Designing a minibinder against an osmotin-like protein

The binder covers a surface of strands, adjoining loops and short helical pieces on an osmotin-like protein from flowering plants. This surface offers backbone groups for hydrogen bonding, nonpolar patches and scattered charges.

Target sequence: MAKTTSPLTAVSLVDGFNVPMTVTPHEGKGQCPVVGCRADLLATCPERLQLRSPHGHGPVIACKSGCEAFGTDELCCRNHYNSPQTCRASSYSEFFKHSCPSTFTYAHDNPSLMHECSSPRELKVIFCH

Starting binder, 81 residues: GEPFPPIRSIEAPPGKRARPRQLPAGEVRTPSEALAAIQRRRSLDPEDVARRSLATLILREGDPLPPVAIELTPLTPAERQ

Predicted structure:
């Protein structure tokens, strides 16, 4: 009966958002909160982050991350920005963080978003809240 | 720094018996895969957006993967039409 502390990781929005998603660990030990995002971020997605279908004429079908929308080293935590000290939250990642604080919203976000939840018997992933 | 502990990727199990609108399965990544994906700019493909969740689950590499169950919330009357 060896105890192995395995972090139940986080839900990450660093690739963007299209549908609400939460993860609930069942029967885990340690810190096993529900993580993820119940908010419908498409409803409030900043215009510069919107992906619309078809070809920009239809409804918003996704909310891009800043990295996906603009591709800069700073927003993607590349090169000089590849560390927790050099890659910080942006106004774009703050949009996601405000609504869904338990998610990673950029590549070098706070590691405490990864919880120490050992040996869950099940991870229940729920979509479309 | 090392922002993520090592995590092994998996493919999420298939959806449930619920009557969904073809909702996307969750994506699971290792920290190495997540970092690589985040650091590469990619255009979102509208067909991928229709098929899968863009939100991802990052699990620690090296540990046994726990069973993953997928549940869809009940569709509203509008969503069922």
């Amino acid at each position: 009966m060896a105890k192995t502390t395995s972090p139940l990781t986080a839900v990450s929005l660093v690739d963007g958002f299209n549908v609400p998603m939460t993860v609930t660990p069942h029967e885990g030990k340690g810190q096993c909160p529900v993580v993820g995002c119940r908010a419908d971020l498409l409803a409030t997605c900043p215009e510069r982050l919107q992906l619309r279908s078809p070809h920009g004429h239809g409804p918003v079908i996704a909310c891009k991350s800043g990295c996906e929308a603009f591709g800069t080293d700073e927003l993607c935590c590349r090169n000089h920005y590849n560390s927790p000290q050099t890659c910080r939250a942006s106004s774009y990642s703050e949009f996601f963080k405000h609504s869904c604080p338990s998610t990673f919203t950029y590549a070098h976000d706070n590691p405490s978003l990864m919880h120490e939840c050992s040996s869950p018997r099940e991870l229940k992933v729920i979509f479309c809240h | 720094g090392e922002p993520f502990p090592p995590i092994r990727s998996i493919e999420a199990p298939p959806g449930k018996r619920a009557r969904p609108r073809q909702l996307p399965a969750g994506e699971v990544r290792t920290p190495s895969e997540a970092l690589a994906a985040i650091q590469r700019r990619r255009s979102l493909d509208p067909e991928d957006v229709a098929r899968r969740s863009l939100a991802t689950l990052i699990l620690r590499e090296g540990d046994p993967l726990p069973p993953v169950a997928i549940e869809l919330t009940p569709l509203t009357p509008a969503e069922r039409q």

All structures and binding outcomes here are computed predictions, and none comes from an experiment. Each candidate changes the binder and is compared with the current lead, the best design up to that point.

1. Q: What is changing leucine 54 to serine likely to do to binding? A: Likely diminish it, so the starting design stays. The binder's loop residue Leu54 rests against target Gly16, Phe17 and Asn18, and its backbone hydrogen-bonds to Asn18. With serine, the binder cannot be placed reliably. A small polar side chain probably gives this target loop too little to pack against.

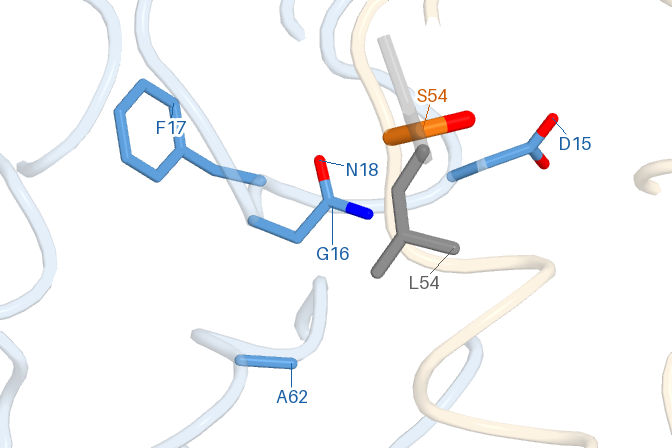
Leucine 54 to serine, with the old side chain gray, the new one orange, and target residues including Gly16, Phe17 and Asn18 blue. These views use one predicted model apiece and draw its polar contacts as dashes; the text counts only contacts that most of the models share.

2. Q: Is the serine 9 to arginine candidate worse at binding than the current lead? A: No, it is predicted to be better, and Arg9 is carried forward. Neither residue holds a lasting target contact from this spot in the binder's first strand. Elsewhere, binder Ile58 gains packing against target Ala10, while binder Arg41 leaves target Gly71. These contacts do not clearly explain the gain.

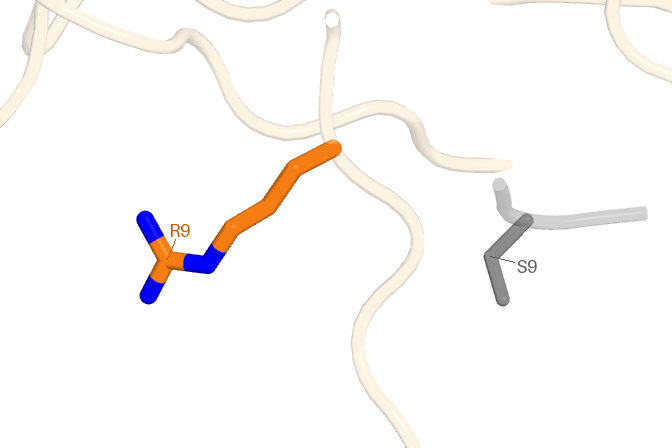
Serine 9 to arginine, with the old binder laid onto the new pose and no target residue close enough to draw.

3. Q: Assuming a candidate with lysine 16 to tyrosine and alanine 36 to glutamine were built, would it beat the current lead? A: Most likely yes, by a wide margin, and both changes are kept. Position 16, in the second strand, has no stable target contact before or after. In the first helix, Gln36 reaches where alanine does not, hydrogen-bonding to target Asn82 and the Cys77 backbone and lying against Ala107. The pose also shifts: binder Pro6 and Arg8 engage the target strand at Arg121 to Leu123, while binder Arg29 loses its salt bridge to target Asp15. Neither change can be credited alone.

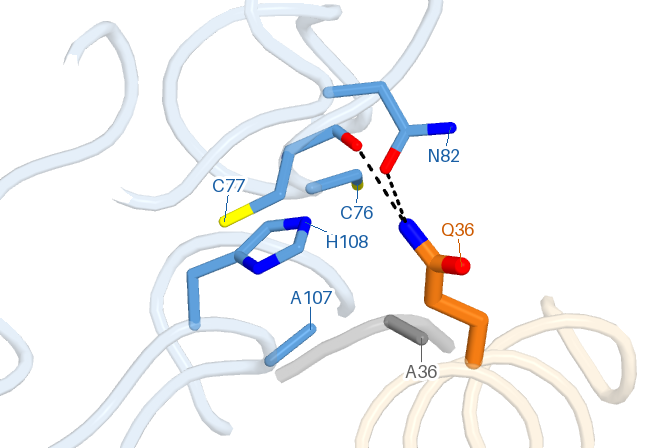
Alanine 36 to glutamine near target Cys77, Asn82 and Ala107, with the old binder laid onto the new pose.

4. Q: If serine 43 to aspartate and threonine 56 to isoleucine were the only differences from the current lead, would binding remain the same? A: No, it is predicted to fall sharply, and both are dropped. Binder loop residue Ser43 grazes target Glu68, whereas aspartate makes no lasting contact. In the third strand, Ile56 packs against target Met21 and Val23 but lacks threonine's backbone hydrogen bond to Ser12. Binder Leu44 and Leu54 also lose backbone hydrogen bonds, so the new packing may come at the cost of alignment.

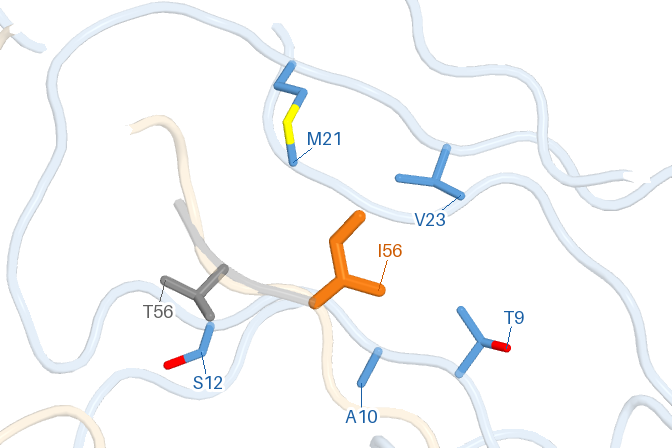
Threonine 56 to isoleucine near target Ser12, Met21 and Val23.

5. Q: What are threonine 56 to isoleucine and glutamate 61 to arginine together likely to do to binding? A: Likely diminish it, so the current lead stands. Binder Ile56 again trades backbone pairing with target Ser12 for contact with Met21 and Val23. The binder's loop residue Arg61 forms a new salt bridge with target Glu116, but this apparently cannot offset the losses, which include binder Val49's packing against target Ile61.

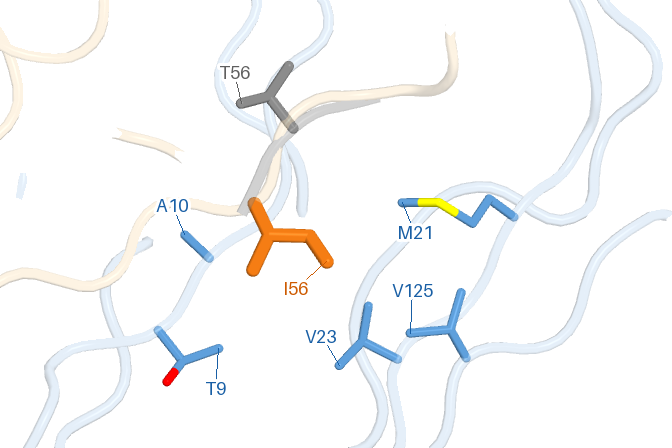
Threonine 56 to isoleucine near target Ala10, Met21 and Val23, with the old binder laid onto the new pose.

6. Q: Is the candidate with only serine 43 to aspartate worse at binding than the current lead? A: No, it is predicted to be equivalent, and it is not adopted. Binder Asp43 puts a negative charge near target Glu68, a repulsion the loop seems to tolerate. This suggests that candidate 4 suffers from Ile56, or from the combination.

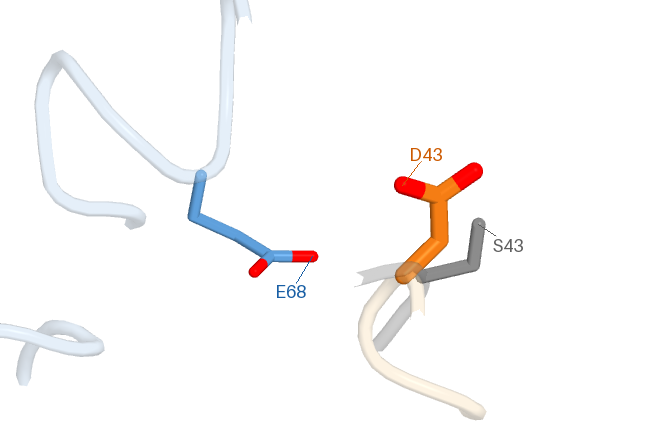
Serine 43 to aspartate beside target Glu68.

7. Q: Assuming the proline 6 to leucine candidate were built, would it beat the current lead? A: Probably not; they would be even, so proline stays. In this binder loop, leucine keeps the backbone hydrogen bond to target Leu123 and adds nonpolar contact with it. Binder Arg8 loses its hydrogen bond to the target's Arg121 backbone, which may cancel any benefit.

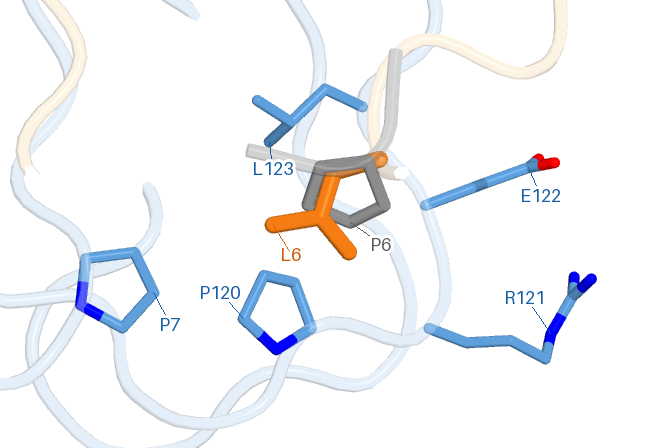
Proline 6 to leucine near target Arg121, Glu122 and Leu123.

8. Q: If proline 3 to valine and proline 6 to leucine were the only differences, would binding remain the same? A: Yes, it is expected to stay about level, and neither is kept. Binder loop position 3 has no settled target contact either way, and Leu6 again pairs with and leans on target Leu123. A new salt bridge from binder Arg9 to target Glu122 brings no evident advantage.

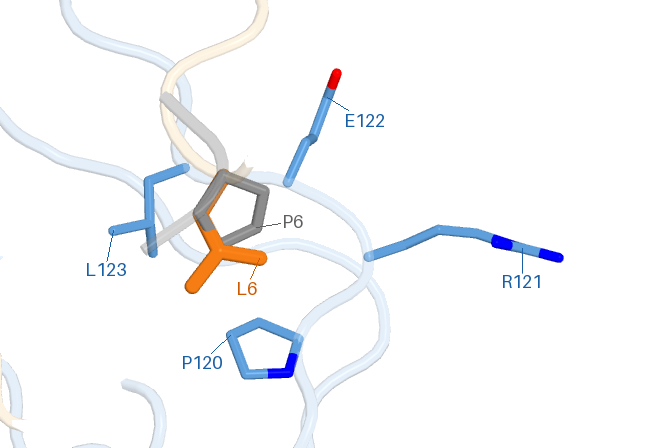
Proline 6 to leucine alongside target Pro120 through Leu123.

9. Q: What is changing arginine 60 to tyrosine likely to do to binding? A: Likely nothing, and arginine remains. In the binder's third strand, either residue packs against target Leu8 and pairs with its backbone. That pairing uses main-chain atoms, which may explain why the positive charge is dispensable.

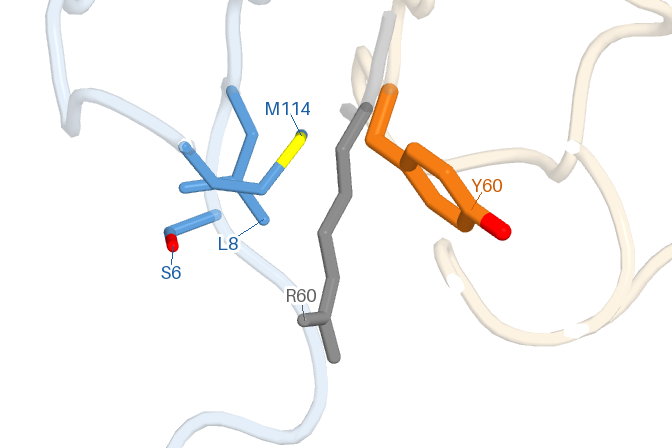
Arginine 60 to tyrosine near target Ser6, Leu8 and Met114.

10. Q: Is the proline 13 to glutamine candidate worse at binding than the current lead? A: Yes, it is predicted to be much worse, and it is discarded. Binder Pro13, in a loop, sits against target Phe127, which glutamine only brushes. Nearby, binder Arg8 loses its bond to target Arg121, and binder Arg9 leaves target Lys124, its neighbour in the current lead. Proline's rigid ring plausibly both suits the aromatic surface and steadies the preceding strand.

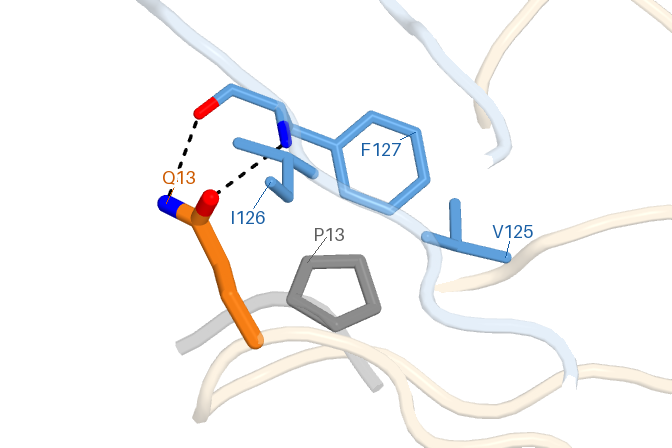
Proline 13 to glutamine near target Val125, Ile126 and Phe127, with the old binder laid onto the new pose.

11. Q: Assuming a candidate with arginine 8 to tyrosine and glutamine 36 to arginine were built, would it beat the current lead? A: Probably not; a tie is predicted, and neither is retained. Binder loop position 8 exchanges target Arg121 and Glu122 for nonpolar Leu123. Binder Arg36 keeps the contacts with target Cys77 and Ala107 but touches Asn82 without hydrogen bonding. Backbone pairing with target Leu123 passes from binder Pro6 to Ile7 and Arg9, suggesting that this segment has comparable alternative arrangements.

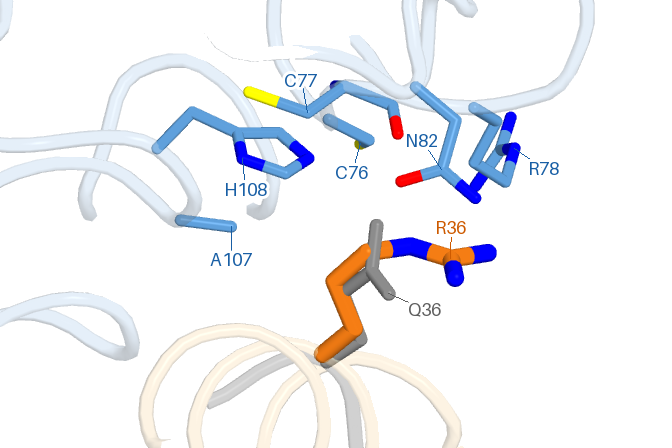
Glutamine 36 to arginine near target Cys77, Asn82 and Ala107.

12. Q: If leucine 44 to phenylalanine were the only difference, would binding remain the same? A: Yes, modelled binding is about the same, so leucine stays. The larger ring in this binder loop reaches target Lys64 as well as Glu68, but the backbone hydrogen bond to Glu68 disappears, and binder Val49 parts from target Ile61. Gains and losses seem to balance.

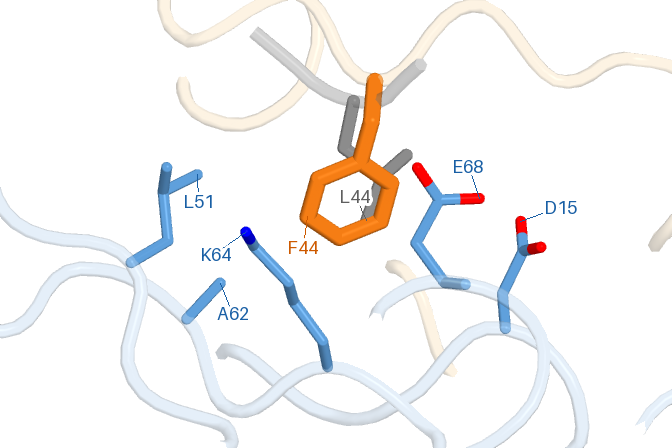
Leucine 44 to phenylalanine near target Leu51, Lys64 and Glu68.

13. Q: What is changing glutamine 36 to leucine likely to do to binding? A: Likely nothing, and the current lead holds. Binder Leu36 lies against target Cys77 and Ala107, but its side chain cannot make glutamine's hydrogen bonds to Cys77 and Asn82. Filling this space may matter more than bonding across it.

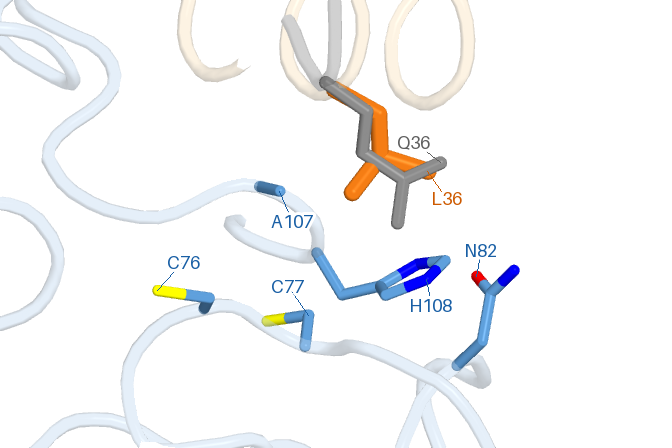
Glutamine 36 to leucine near target Cys77, Asn82 and Ala107.

14. Q: Is the candidate with proline 6 to glutamate and glutamine 36 to arginine worse at binding? A: No, it is computed to be equivalent, and neither change is taken up. Binder Glu6 preserves backbone pairing with target Leu123 and also packs there. Binder Arg36 rests against target Asn82 and Ala107 without glutamine's hydrogen bonds, while binder Gln39 and Arg40 gain packing against target Cys76 and Asp15, respectively. Packing again appears to suffice around this helix.

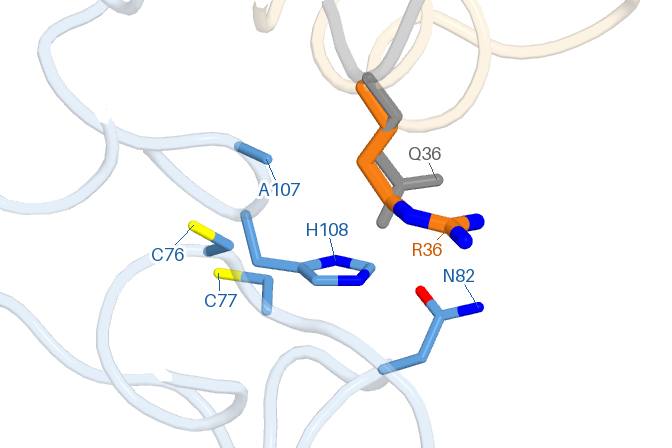
Glutamine 36 to arginine near target Cys76, Asn82 and Ala107.

15. Q: Assuming the threonine 56 to methionine candidate were built, would it beat the current lead? A: Probably not; it is predicted to fall short, so threonine stays. Binder Met56 touches target Val23 but loses backbone pairing with Ser12. Further along the strand, binder Arg60 loses its pairing with target Leu8. Like isoleucine, this larger nonpolar side chain may push the strand out of line.

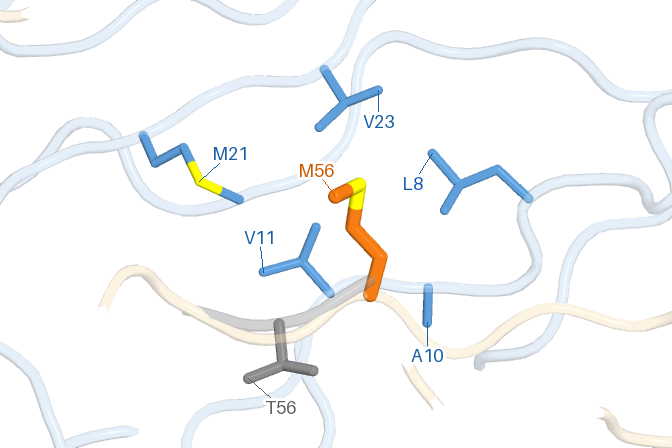
Threonine 56 to methionine near target Leu8, Met21 and Val23, with the old binder laid onto the new pose.

16. Q: If isoleucine 70 to alanine were the only difference, would binding remain the same? A: No, it is expected to decrease, and the change is dropped. From the binder's fourth strand, alanine still touches target Phe127 but offers less nonpolar surface. Binder Ala18 gains contact with that ring, while binder Ile10 and Glu11 lose packing against target Val125 and Lys124. Isoleucine's bulk probably helps support this whole cluster.

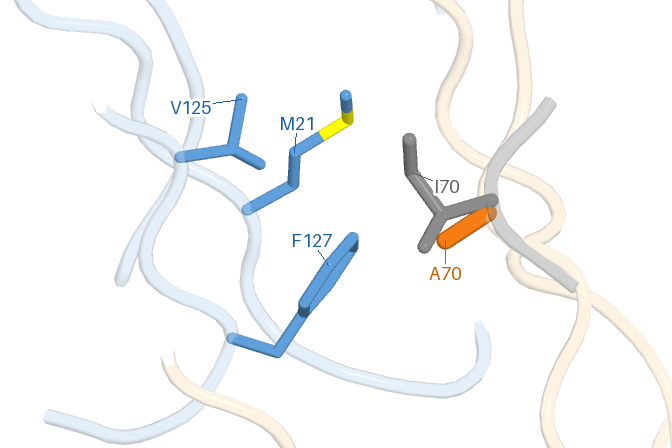
Isoleucine 70 to alanine near target Met21, Val125 and Phe127.

17. Q: What is changing arginine 60 to alanine likely to do to binding? A: Likely nothing, so the current lead is unchanged. Binder Ala60 gives up packing against target Leu8 but keeps the backbone hydrogen bond. Together with the tyrosine result, this suggests that the main chain does the work here.

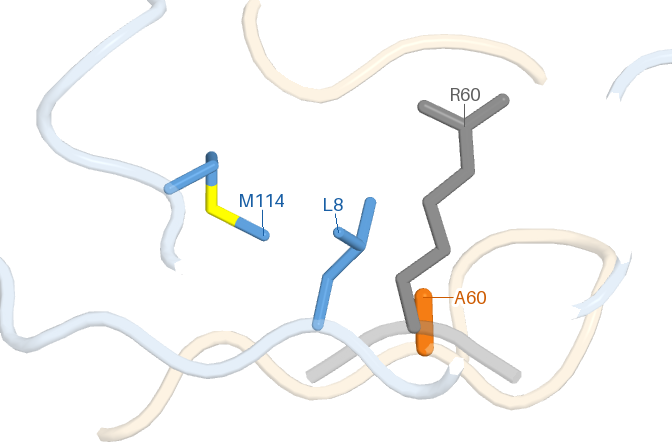
Arginine 60 to alanine near target Leu8 and Met114.

18. Q: Is the candidate with valine 49 to isoleucine and leucine 57 to glutamine worse at binding? A: Yes, it is predicted to be far worse, and neither is kept. Val49, in the binder's second helix, meets target Ile61 and hydrogen-bonds through its backbone to target Asn18. Leu57, in the third strand, covers target Met21 and Val23. The candidate yields no trustworthy bound arrangement. A polar amide on that nonpolar patch is a plausible cause, though extra bulk at position 49 could also contribute.

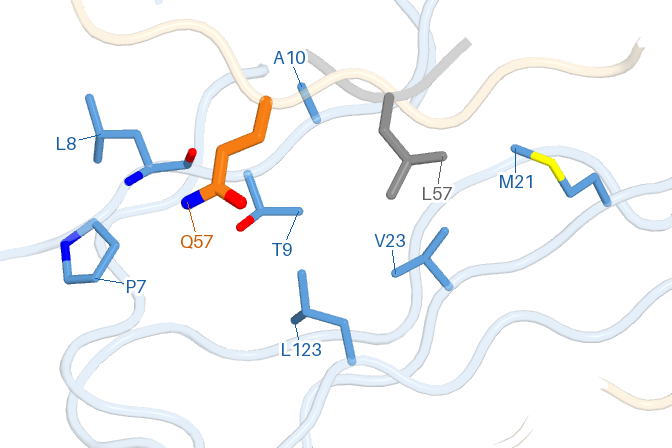
Leucine 57 to glutamine near target Met21 and Val23, with the candidate laid onto the earlier design's pose.

The best design overall is candidate 3, which carries serine 9 to arginine, lysine 16 to tyrosine and alanine 36 to glutamine. It is predicted to bind far better than the start, and its interface is modelled with confidence.

Final sequence: GEPFPPIRRIEAPPGYRARPRQLPAGEVRTPSEALQAIQRRRSLDPEDVARRSLATLILREGDPLPPVAIELTPLTPAERQ

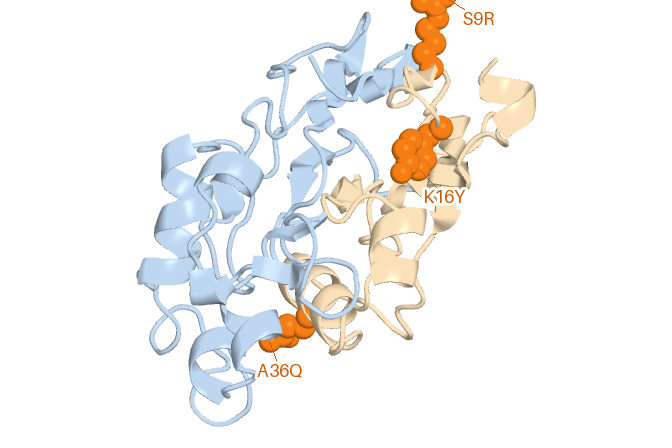
The final complex, with the target pale blue, the binder pale orange and side chains that differ from the start as orange spheres.

The predictions favor a binder that pairs its backbone with the target's strands. Binder residues 56, 58 and 60 pair with target Ser12, Ala10 and Leu8. Binder residues 6, 9 and 11 pair along target Leu123 to Phe127, a job done by binder residues 67 to 73 at the start. Position 56 favors threonine over the larger nonpolar residues tried, whereas positions 6 and 60 accept varied side chains.

They also favor nonpolar cover: binder Pro13 and Ile70 on target Phe127, binder Leu54 on the target's Gly16 to Asn18 loop and, less certainly, binder Leu57 on target Met21 and Val23. At binder position 36, glutamine, leucine and arginine all reach target Ala107 and fare similarly. Binder Arg9 is worth keeping, as is Tyr16, although the latter's own contribution is unknown. Avoid shrinking the nonpolar anchors, making them polar, or trading strand pairing for extra packing.